# Designing a minibinder for a Fido domain-containing protein

This site on a bacterial Fido domain-containing protein poses a mixed chemical problem. Nonpolar side chains on its helices lie among aspartates, a lysine and an arginine, so a binder has to cover greasy surface without stranding charges away from water. All structures and binding outcomes here are computed, and none is measured in an experiment.

Target sequence: MSATYLGLEDLLALADDLGVLQVRDLGLLASAAQRPATSLYGEEVYPALADKAAVVLESIVRNDPLIDGNKRLGWLSMVVFLGLNGVDLDVEDDDAYEIVISVAEGCRAWQATAAWLREHGVGD

Starting binder sequence: MTEREIEIEKQQRLAILIAKALALFEPRGPTLEQVKKTLRYAFGRMGKELTEENIEFLKREMQ

Predicted starting complex, target first:
Amino acid sequence: MSATYLGLEDLLALADDLGVLQVRDLGLLASAAQRPATSLYGEEVYPALADKAAVVLESIVRNDPLIDGNKRLGWLSMVVFLGLNGVDLDVEDDDAYEIVISVAEGCRAWQATAAWLREHGVGD
Amino acid sequence: MTEREIEIEKQQRLAILIAKALALFEPRGPTLEQVKKTLRYAFGRMGKELTEENIEFLKREMQ
């Protein structure tokens, strides 16, 4: 049984809730929704829940699908994704800030985010 | 713990996590109405409703 995923309509709804629904590139937002479920030759590219969550964050925070609010949408979307899959993320606000900023700056690869998630409540 | 009690605790933890996510990069933090709107959406995706019990929990935690 596979994970429960956020679709494009979910990401748009979350952006609207944040007050940041000004889309710069709808294709990038659609791609962010699709990335965690990517399969190649019948194999999931991101098999662990932590990997899926990390690439949701990266796809929104780094690729800038919105005019403004990509950091907020990215983190919120990752949190909601994990919640849909039954995971209570254990995070301090300072850690959330540092992760999001480092991802946005290109200083943190998704693999590092996934490792952090595994240490903070996202078990495989 | 009963199944109901486990589910209530899970929903409450998710509510706090979402409230914290809505506060990220927002010095004033979210309003209760913003938190409720997002939670209704997320719980709806899970086939669940935001209960009065969860709303009262949120009010206490946001004060």
């Amino acid at each position: 049984m596979s994970a429960t995923y956020l679709g494009l309509e979910d990401l748009l709804a979350l952006a609207d809730d944040l007050g940041v629904l000004q889309v710069r590139d709808l294709g990038l937002l659609a791609s962010a929704a699709q990335r965690p479920a990517t399969s190649l030759y019948g194999e999931e590219v991101y098999p662990a829940l932590a990997d899926k969550a990390a690439v949701v964050l990266e796809s929104i925070v780094r690729n800038d699908p919105l005019i403004d609010g990509n950091k907020r949408l990215g983190w919120l979307s990752m949190v909601v994704f994990l919640g849909l899959n039954g995971v209570d993320l254990d995070v301090e606000d300072d850690d959330a800030y540092e992760i999001v900023i480092s991802v946005a700056e290109g200083c943190r690869a998704w693999q590092a985010t996934a490792a952090w998630l595994r240490e903070h409540g996202v078990g495989d | 713990m009963t199944e109901r009690e486990i589910e209530i605790e899970k929903q409450q933890r998710l509510a706090i996590l979402i409230a914290k996510a809505l506060a990220l990069f927002e010095p004033r933090g979210p309003t209760l109405e913003q938190v409720k709107k997002t939670l209704r959406y997320a719980f709806g995706r899970m086939g669940k409703e935001l209960t009065e019990e969860n709303i009262e929990f949120l009010k206490r935690e946001m004060q």

The 63-residue binder meets the target with its first two helices and the loop between them. Each round makes substitutions in the incumbent, the best design so far, and is judged against it. Substituted residues always belong to the binder, and the partners they touch belong to the target.

1. In the binder's first helix, Leu17 rests on target Val79 and Leu89, and Ile18 on target Val80. In its second, Tyr41 hydrogen-bonds to target Asp10 and touches Ala13. How do L17V, I18V and Y41H change binding? They boost predicted binding, and all three carry forward. Val17 keeps the old partners and adds target Asp88 and Asp90, Val18 only grazes Leu76, and His41 keeps the bond to Asp10. Binder Lys20 and Gln34 also gain polar contacts. Smaller side chains may let the helices settle closer, though no single substitution can be credited.

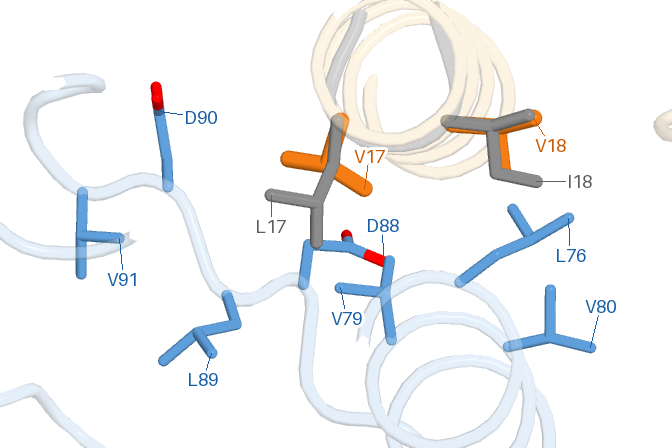
L17V and I18V near target Val79, Val80 and Leu89, with old side chains in gray, new ones in orange and target residues in blue. Each close-up shows one of several predicted models, with close polar atoms joined by dashes; the text counts only contacts that most of the models share.

2. In the binder's loop, Leu24 touches target Trp75, Asp93 and Ala96, while Phe25 nestles among target Lys71, Arg72, Tyr97, Val100 and Ile101. Second-helix Lys37 pairs with target Asp16 and Asp17. L24M, F25Y and K37R: keep or toss? Toss; predicted binding worsens greatly. Met24 reaches target Tyr97 and Val100, but Tyr25 loses Val100 and Ile101, and Arg37 pairs with Asp17 alone. The tyrosine hydroxyl may be unwelcome at the nonpolar end of that pocket.

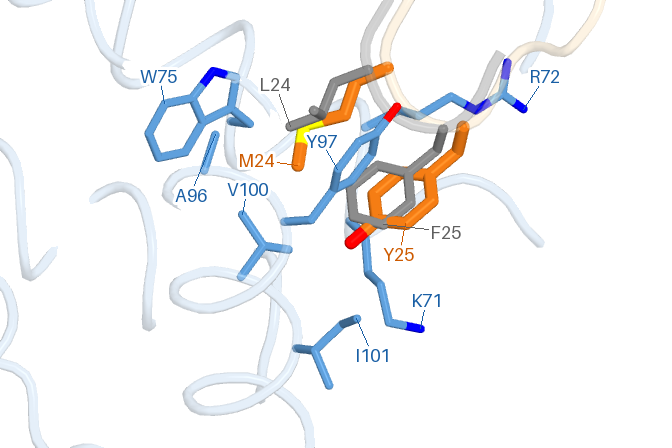
F25Y and L24M with target Trp75, Tyr97, Val100 and Ile101.

3. Binder Leu24 lies against target Trp75, Phe25 fills its pocket, and His41 bonds to target Asp10. Does a variant with L24W, F25Q and H41Y gain or lose affinity? It loses modelled affinity. Trp24 spreads widely and hydrogen-bonds to target Asp93, and Tyr41 still bonds to Asp10, but Gln25 has only a hydrogen bond to Tyr97. Removing the ring from the pocket plausibly costs more than the added contacts repay.

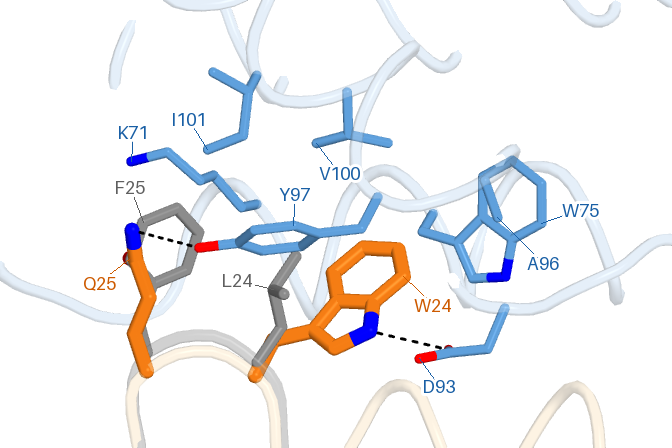
L24W and F25Q near target Trp75, Asp93 and Tyr97, with the old binder laid onto the new pose.

4. Binder Leu22, late in the first helix, sits against target Leu18 and Leu76. What is the call on L22M: keep, cut or indifferent? Keep; computed binding improves, and this variant becomes the incumbent. Met22 retains both leucines and also reaches target Asp17, although binder Arg13 and Lys37 lose salt bridges. The longer, unbranched side chain probably follows this surface better.

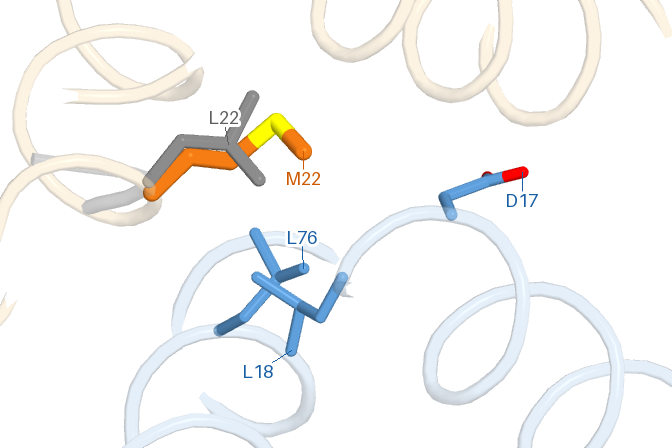
L22M beside target Asp17, Leu18 and Leu76.

5. Binder Phe25 spans the target pocket from Lys71 and Arg72 to Ile101. Does F25W raise binding? It doesn't; it lowers predicted binding. Trp25 keeps the other pocket contacts but misses Ile101, and binder Leu24 slips off target Tyr97. Since this substitution comes alone, it suggests that the pocket selects for shape and that a larger ring fits less well.

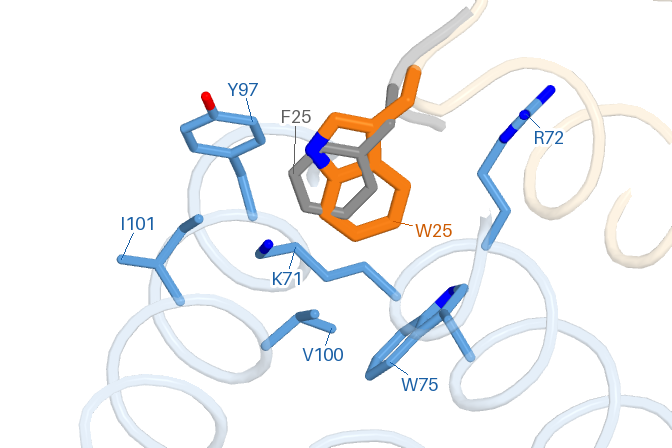
F25W among target Lys71, Arg72, Tyr97, Val100 and Ile101.

6. Binder Leu24 and Phe25 cover the target around Trp75 and Tyr97, and neighboring Glu26 forms a salt bridge with target Arg72. What consequence do L24D, F25V and E26Y have? Predicted binding becomes much weaker. The variant cannot be placed reliably on the target, so its contacts are unknown. Putting a charge on nonpolar surface, shrinking the pocket residue and removing a charge pair could each contribute.

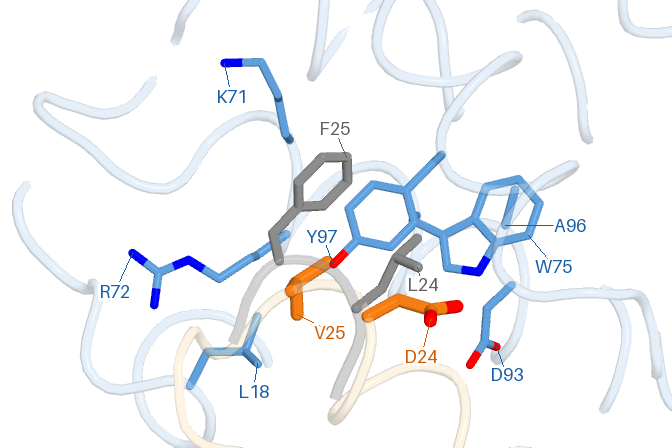
F25V and L24D near target Arg72, Trp75 and Tyr97, with the variant laid onto the earlier design's pose.

7. Binder Leu14, in the first helix, skims target Gly83 and Asp88. Val17 lies along the target loop from Asp88 to Asp90, and second-helix Met46 touches target Leu84. How do L14Y, V17R and M46K change binding? They erode modelled binding. Tyr14 rests on Gly83, Lys46 bonds to that glycine's backbone, and Arg17 pairs with Asp88 and Asp90. However, binder Lys20 leaves target Asp90 and Val91 for Asp93, so the new arginine may partly displace existing interactions.

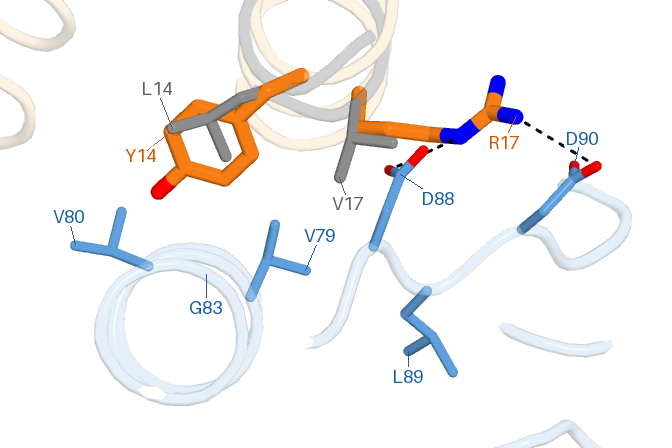
V17R and L14Y with target Gly83, Asp88 and Asp90.

8. The incumbent's Leu14 makes only glancing contact with target Gly83 and Asp88. L14Y alone: keep or toss? Either; predicted binding is about the same, and the incumbent stays. Tyr14 lies against both residues, while binder Arg13 and Val17 lose their packing against Asp88, perhaps an even trade. This points to V17R, M46K or the combination as the trouble in round 7.

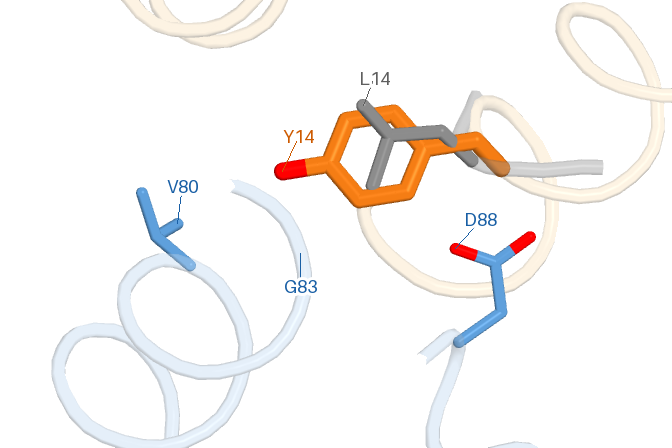
L14Y beside target Val80, Gly83 and Asp88.

9. Binder Leu14 skims target Gly83, Phe25 occupies the pocket, and Glu26 pairs with target Arg72. Is affinity gained or lost with L14A, F25L and E26V? Computed affinity falls sharply. Leu25 leaves target Tyr97, Val100 and Ile101 to lie against Leu18, Arg72 and Leu76, while Ala14 and Val26 hardly reach the target. The vacated pocket and missing salt bridge are the likely costs.

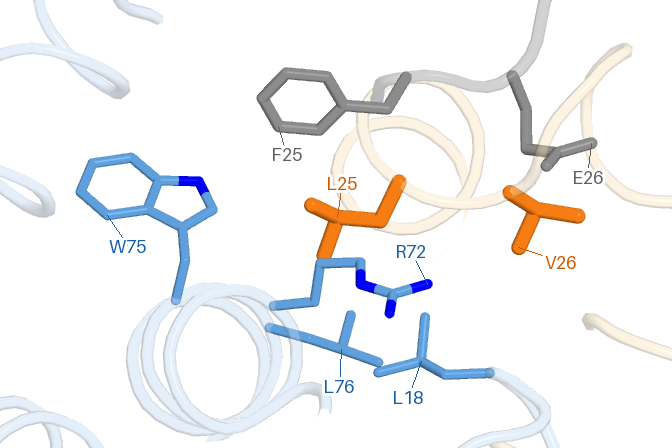
F25L and E26V near target Leu18, Arg72 and Leu76, with the old binder laid onto the new pose.

10. Binder Leu14 sits at the fringe of target Gly83 and Asp88. What is the call on L14K: keep, cut or indifferent? Indifferent; predicted binding is flat, so leucine remains. Lys14 gains a hydrogen bond to the Gly83 backbone and a salt bridge with Asp88. These may only repay the cost of ordering a flexible side chain and shedding its water.

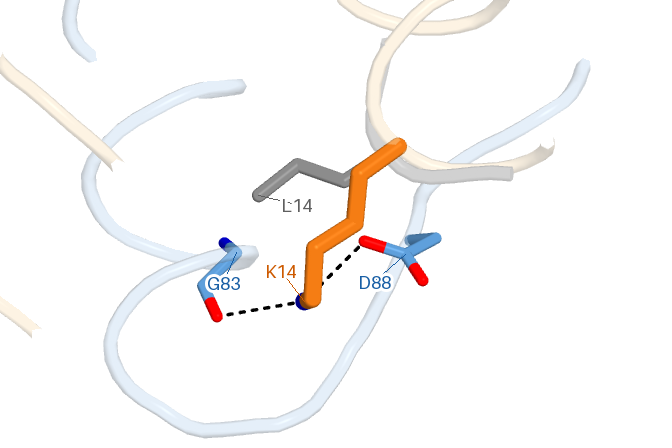
L14K with target Gly83 and Asp88.

11. Binder Gln34, in the second helix, hydrogen-bonds to the backbone of target Asp17, while binder Leu14 and Met46 lie by target Gly83 and Leu84. Do L14H, Q34K and M46F raise binding? They don't; they lower modelled binding substantially. His14 bonds to target Asp88 and Phe46 covers Gly83 and Leu84, but Lys34 loses the backbone bond, and binder Met22 also leaves Asp17. Those losses may matter, though the other substitutions cannot be cleared.

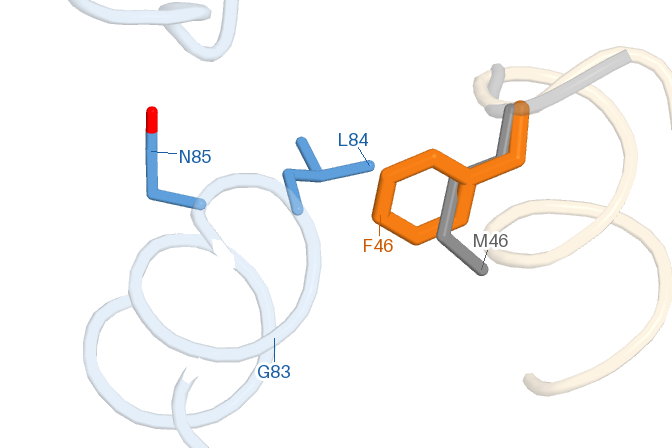
M46F beside target Gly83, Leu84 and Asn85.

12. Binder Leu14 and Val18 lightly brush target Gly83 and Leu76 respectively, and Gln34 holds the backbone of target Asp17. What consequence do L14M, V18S and Q34R have? Predicted binding becomes far weaker. Met14 touches Gly83, Ser18 has no lasting contact, and Arg34 only grazes the target. Losing the backbone bond is again a suspect, and serine, a poor helix former, may also unsettle the first helix.

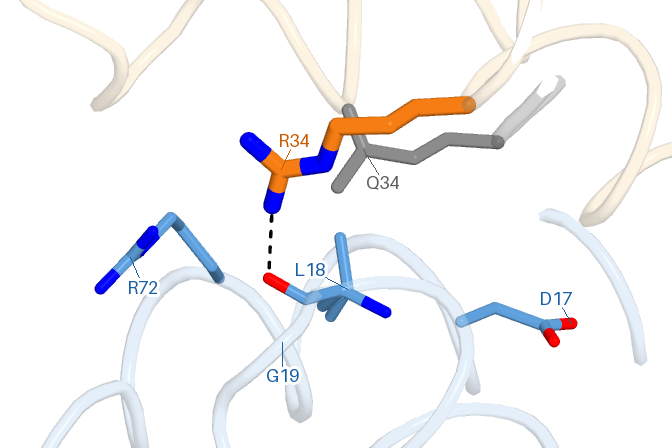
Q34R near target Asp17, Leu18 and Gly19.

13. Binder Leu14 skims target Gly83 and Asp88, whereas first-helix Ala19 and third-helix Glu61 have no regular partner on the target. How do L14F, A19I and E61V change binding? They boost computed binding, and all three enter the incumbent. Phe14 lies against Gly83 and Asp88, while Ile19 and Val61 stay off the interface. Tyrosine makes similar contacts in round 8 without benefit, so contacts alone do not explain this gain.

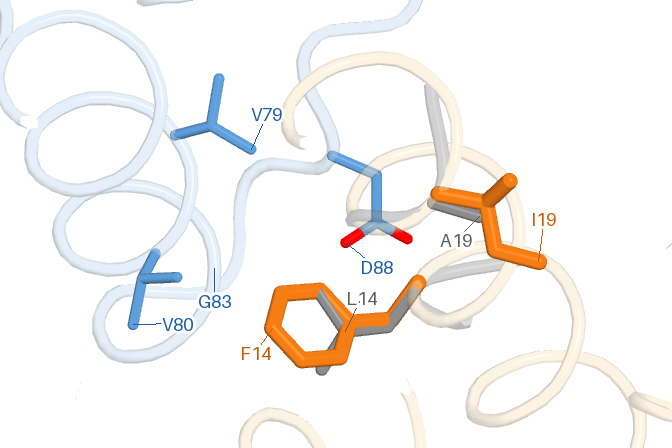
L14F and A19I, shown with target Val80, Gly83 and Asp88.

14. Binder Arg45, in the second helix, forms a salt bridge with target Asp10, bonds to the Tyr5 backbone and touches Leu84. R45E: keep or toss? Toss; predicted binding worsens. Glu45 still touches Leu84 but loses both polar links and places a negative charge near Asp10. Repulsion is a likely cause.

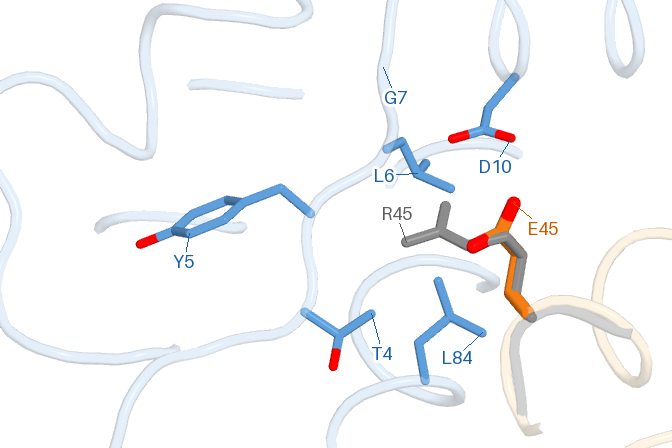
R45E among target Tyr5, Asp10 and Leu84.

15. First-helix Lys20 of the binder pairs with target Asp90 and bonds to the Val91 backbone. Binder Lys37 now just brushes target Asp17, and Arg45 holds target Asp10 and Tyr5. Do K20Y, K37S and R45L gain or lose affinity? Neither; modelled affinity is roughly conserved, and the incumbent stands. Tyr20 has no stable contact, Ser37 bonds to Asp17, and Leu45 rests on Asp10 and Leu84. Either the lost polar links are worth little or the new contacts compensate, which fits repulsion as the problem in round 14.

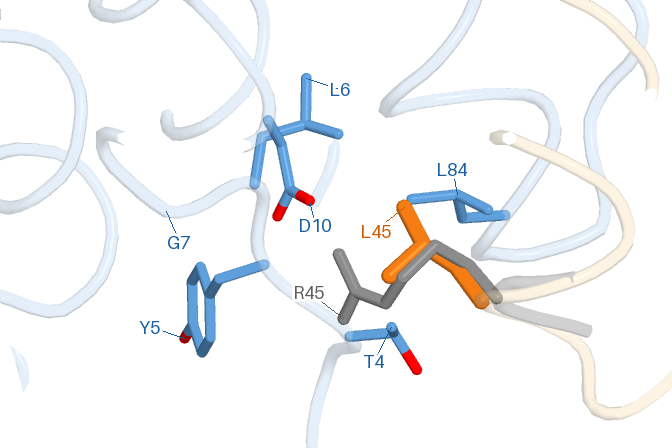
R45L among target Tyr5, Asp10 and Leu84.

16. Along the binder's second helix, Gln34 and Thr38 hydrogen-bond to target Asp17, and His41 to target Asp10. What is the call on Q34H, T38Y and H41R: keep, cut or indifferent? Cut; predicted binding worsens markedly. His34 preserves the backbone bond, but Tyr38 trades its hydrogen bonds for packing against target Leu14, Asp17 and Val80, and Arg41 abandons Asp10 for Asp17. Bulkier side chains probably disrupt a close polar fit.

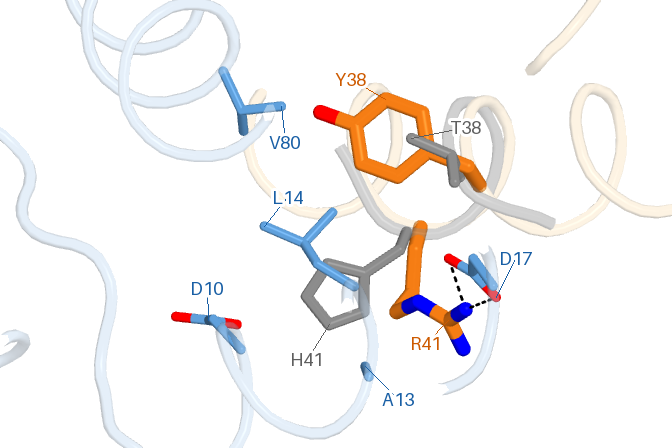
T38Y and H41R with target Asp10, Leu14, Asp17 and Val80.

17. Binder Lys20 holds target Asp90 and Val91, Phe25 reaches target Ile101, and Arg45 links target Tyr5 and Asp10. Do K20M, F25W and R45H raise binding? They don't; they lower computed binding. Met20 scarcely meets the target, His45 bonds to Asp10 but not Tyr5, and Trp25 again misses Ile101. F25W is unfavorable alone in round 5, so it may account for much of this loss.

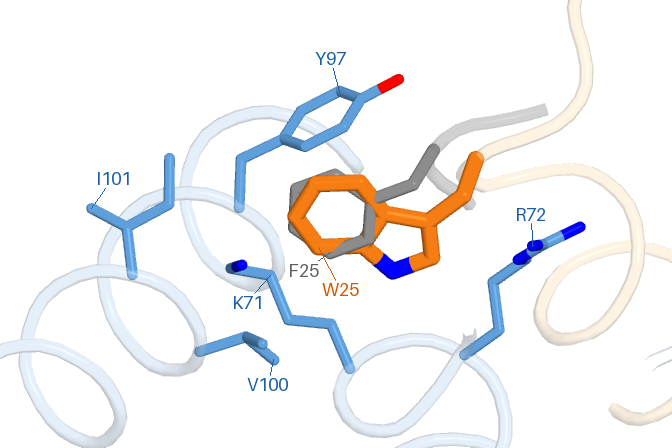
F25W with target Lys71, Arg72, Tyr97, Val100 and Ile101.

The best design overall is the incumbent from round 13, carrying L14F, L17V, I18V, A19I, L22M, Y41H and E61V. Its predicted binding is far better than that of the starting design, and its interface is modelled with confidence.

Final binder sequence: MTEREIEIEKQQRFAIVVIKAMALFEPRGPTLEQVKKTLRHAFGRMGKELTEENIEFLKRVMQ

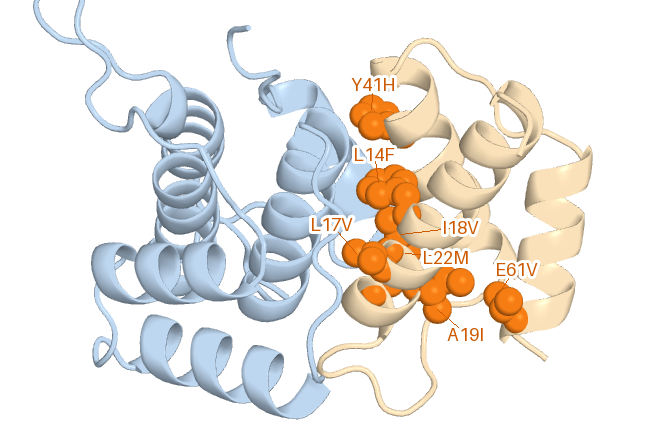
The final complex, with the target in pale blue, the binder in pale orange and side chains that differ from the start as orange spheres.

The predictions favor a binder whose loop places phenylalanine at position 25, in the target pocket formed by Lys71, Arg72, Tyr97, Val100 and Ile101. Every variant replacing it fares worse, though only tryptophan is tested alone. In the best design, binder Leu24 flanks it on target Trp75, and binder Glu26 pairs with target Arg72.

On the binder's first helix, the predictions favor methionine over leucine at 22. Compact valines at 17 and 18 are supported only together with His41, and Phe14 only together with Ile19 and Val61. Position 14 also tolerates tyrosine or lysine. On the second helix, they favor modestly sized hydrogen-bonding residues: Gln34 and Thr38 facing target Asp17, and His41 facing target Asp10. The binder's positive charges at 20, 37 and 45 appear replaceable, at least as a set. The predictions argue against an acid at 45, a resized or polar residue at 25, and combinations that put long basic or bulky side chains at 34, 38 and 41 at the expense of their hydrogen bonds.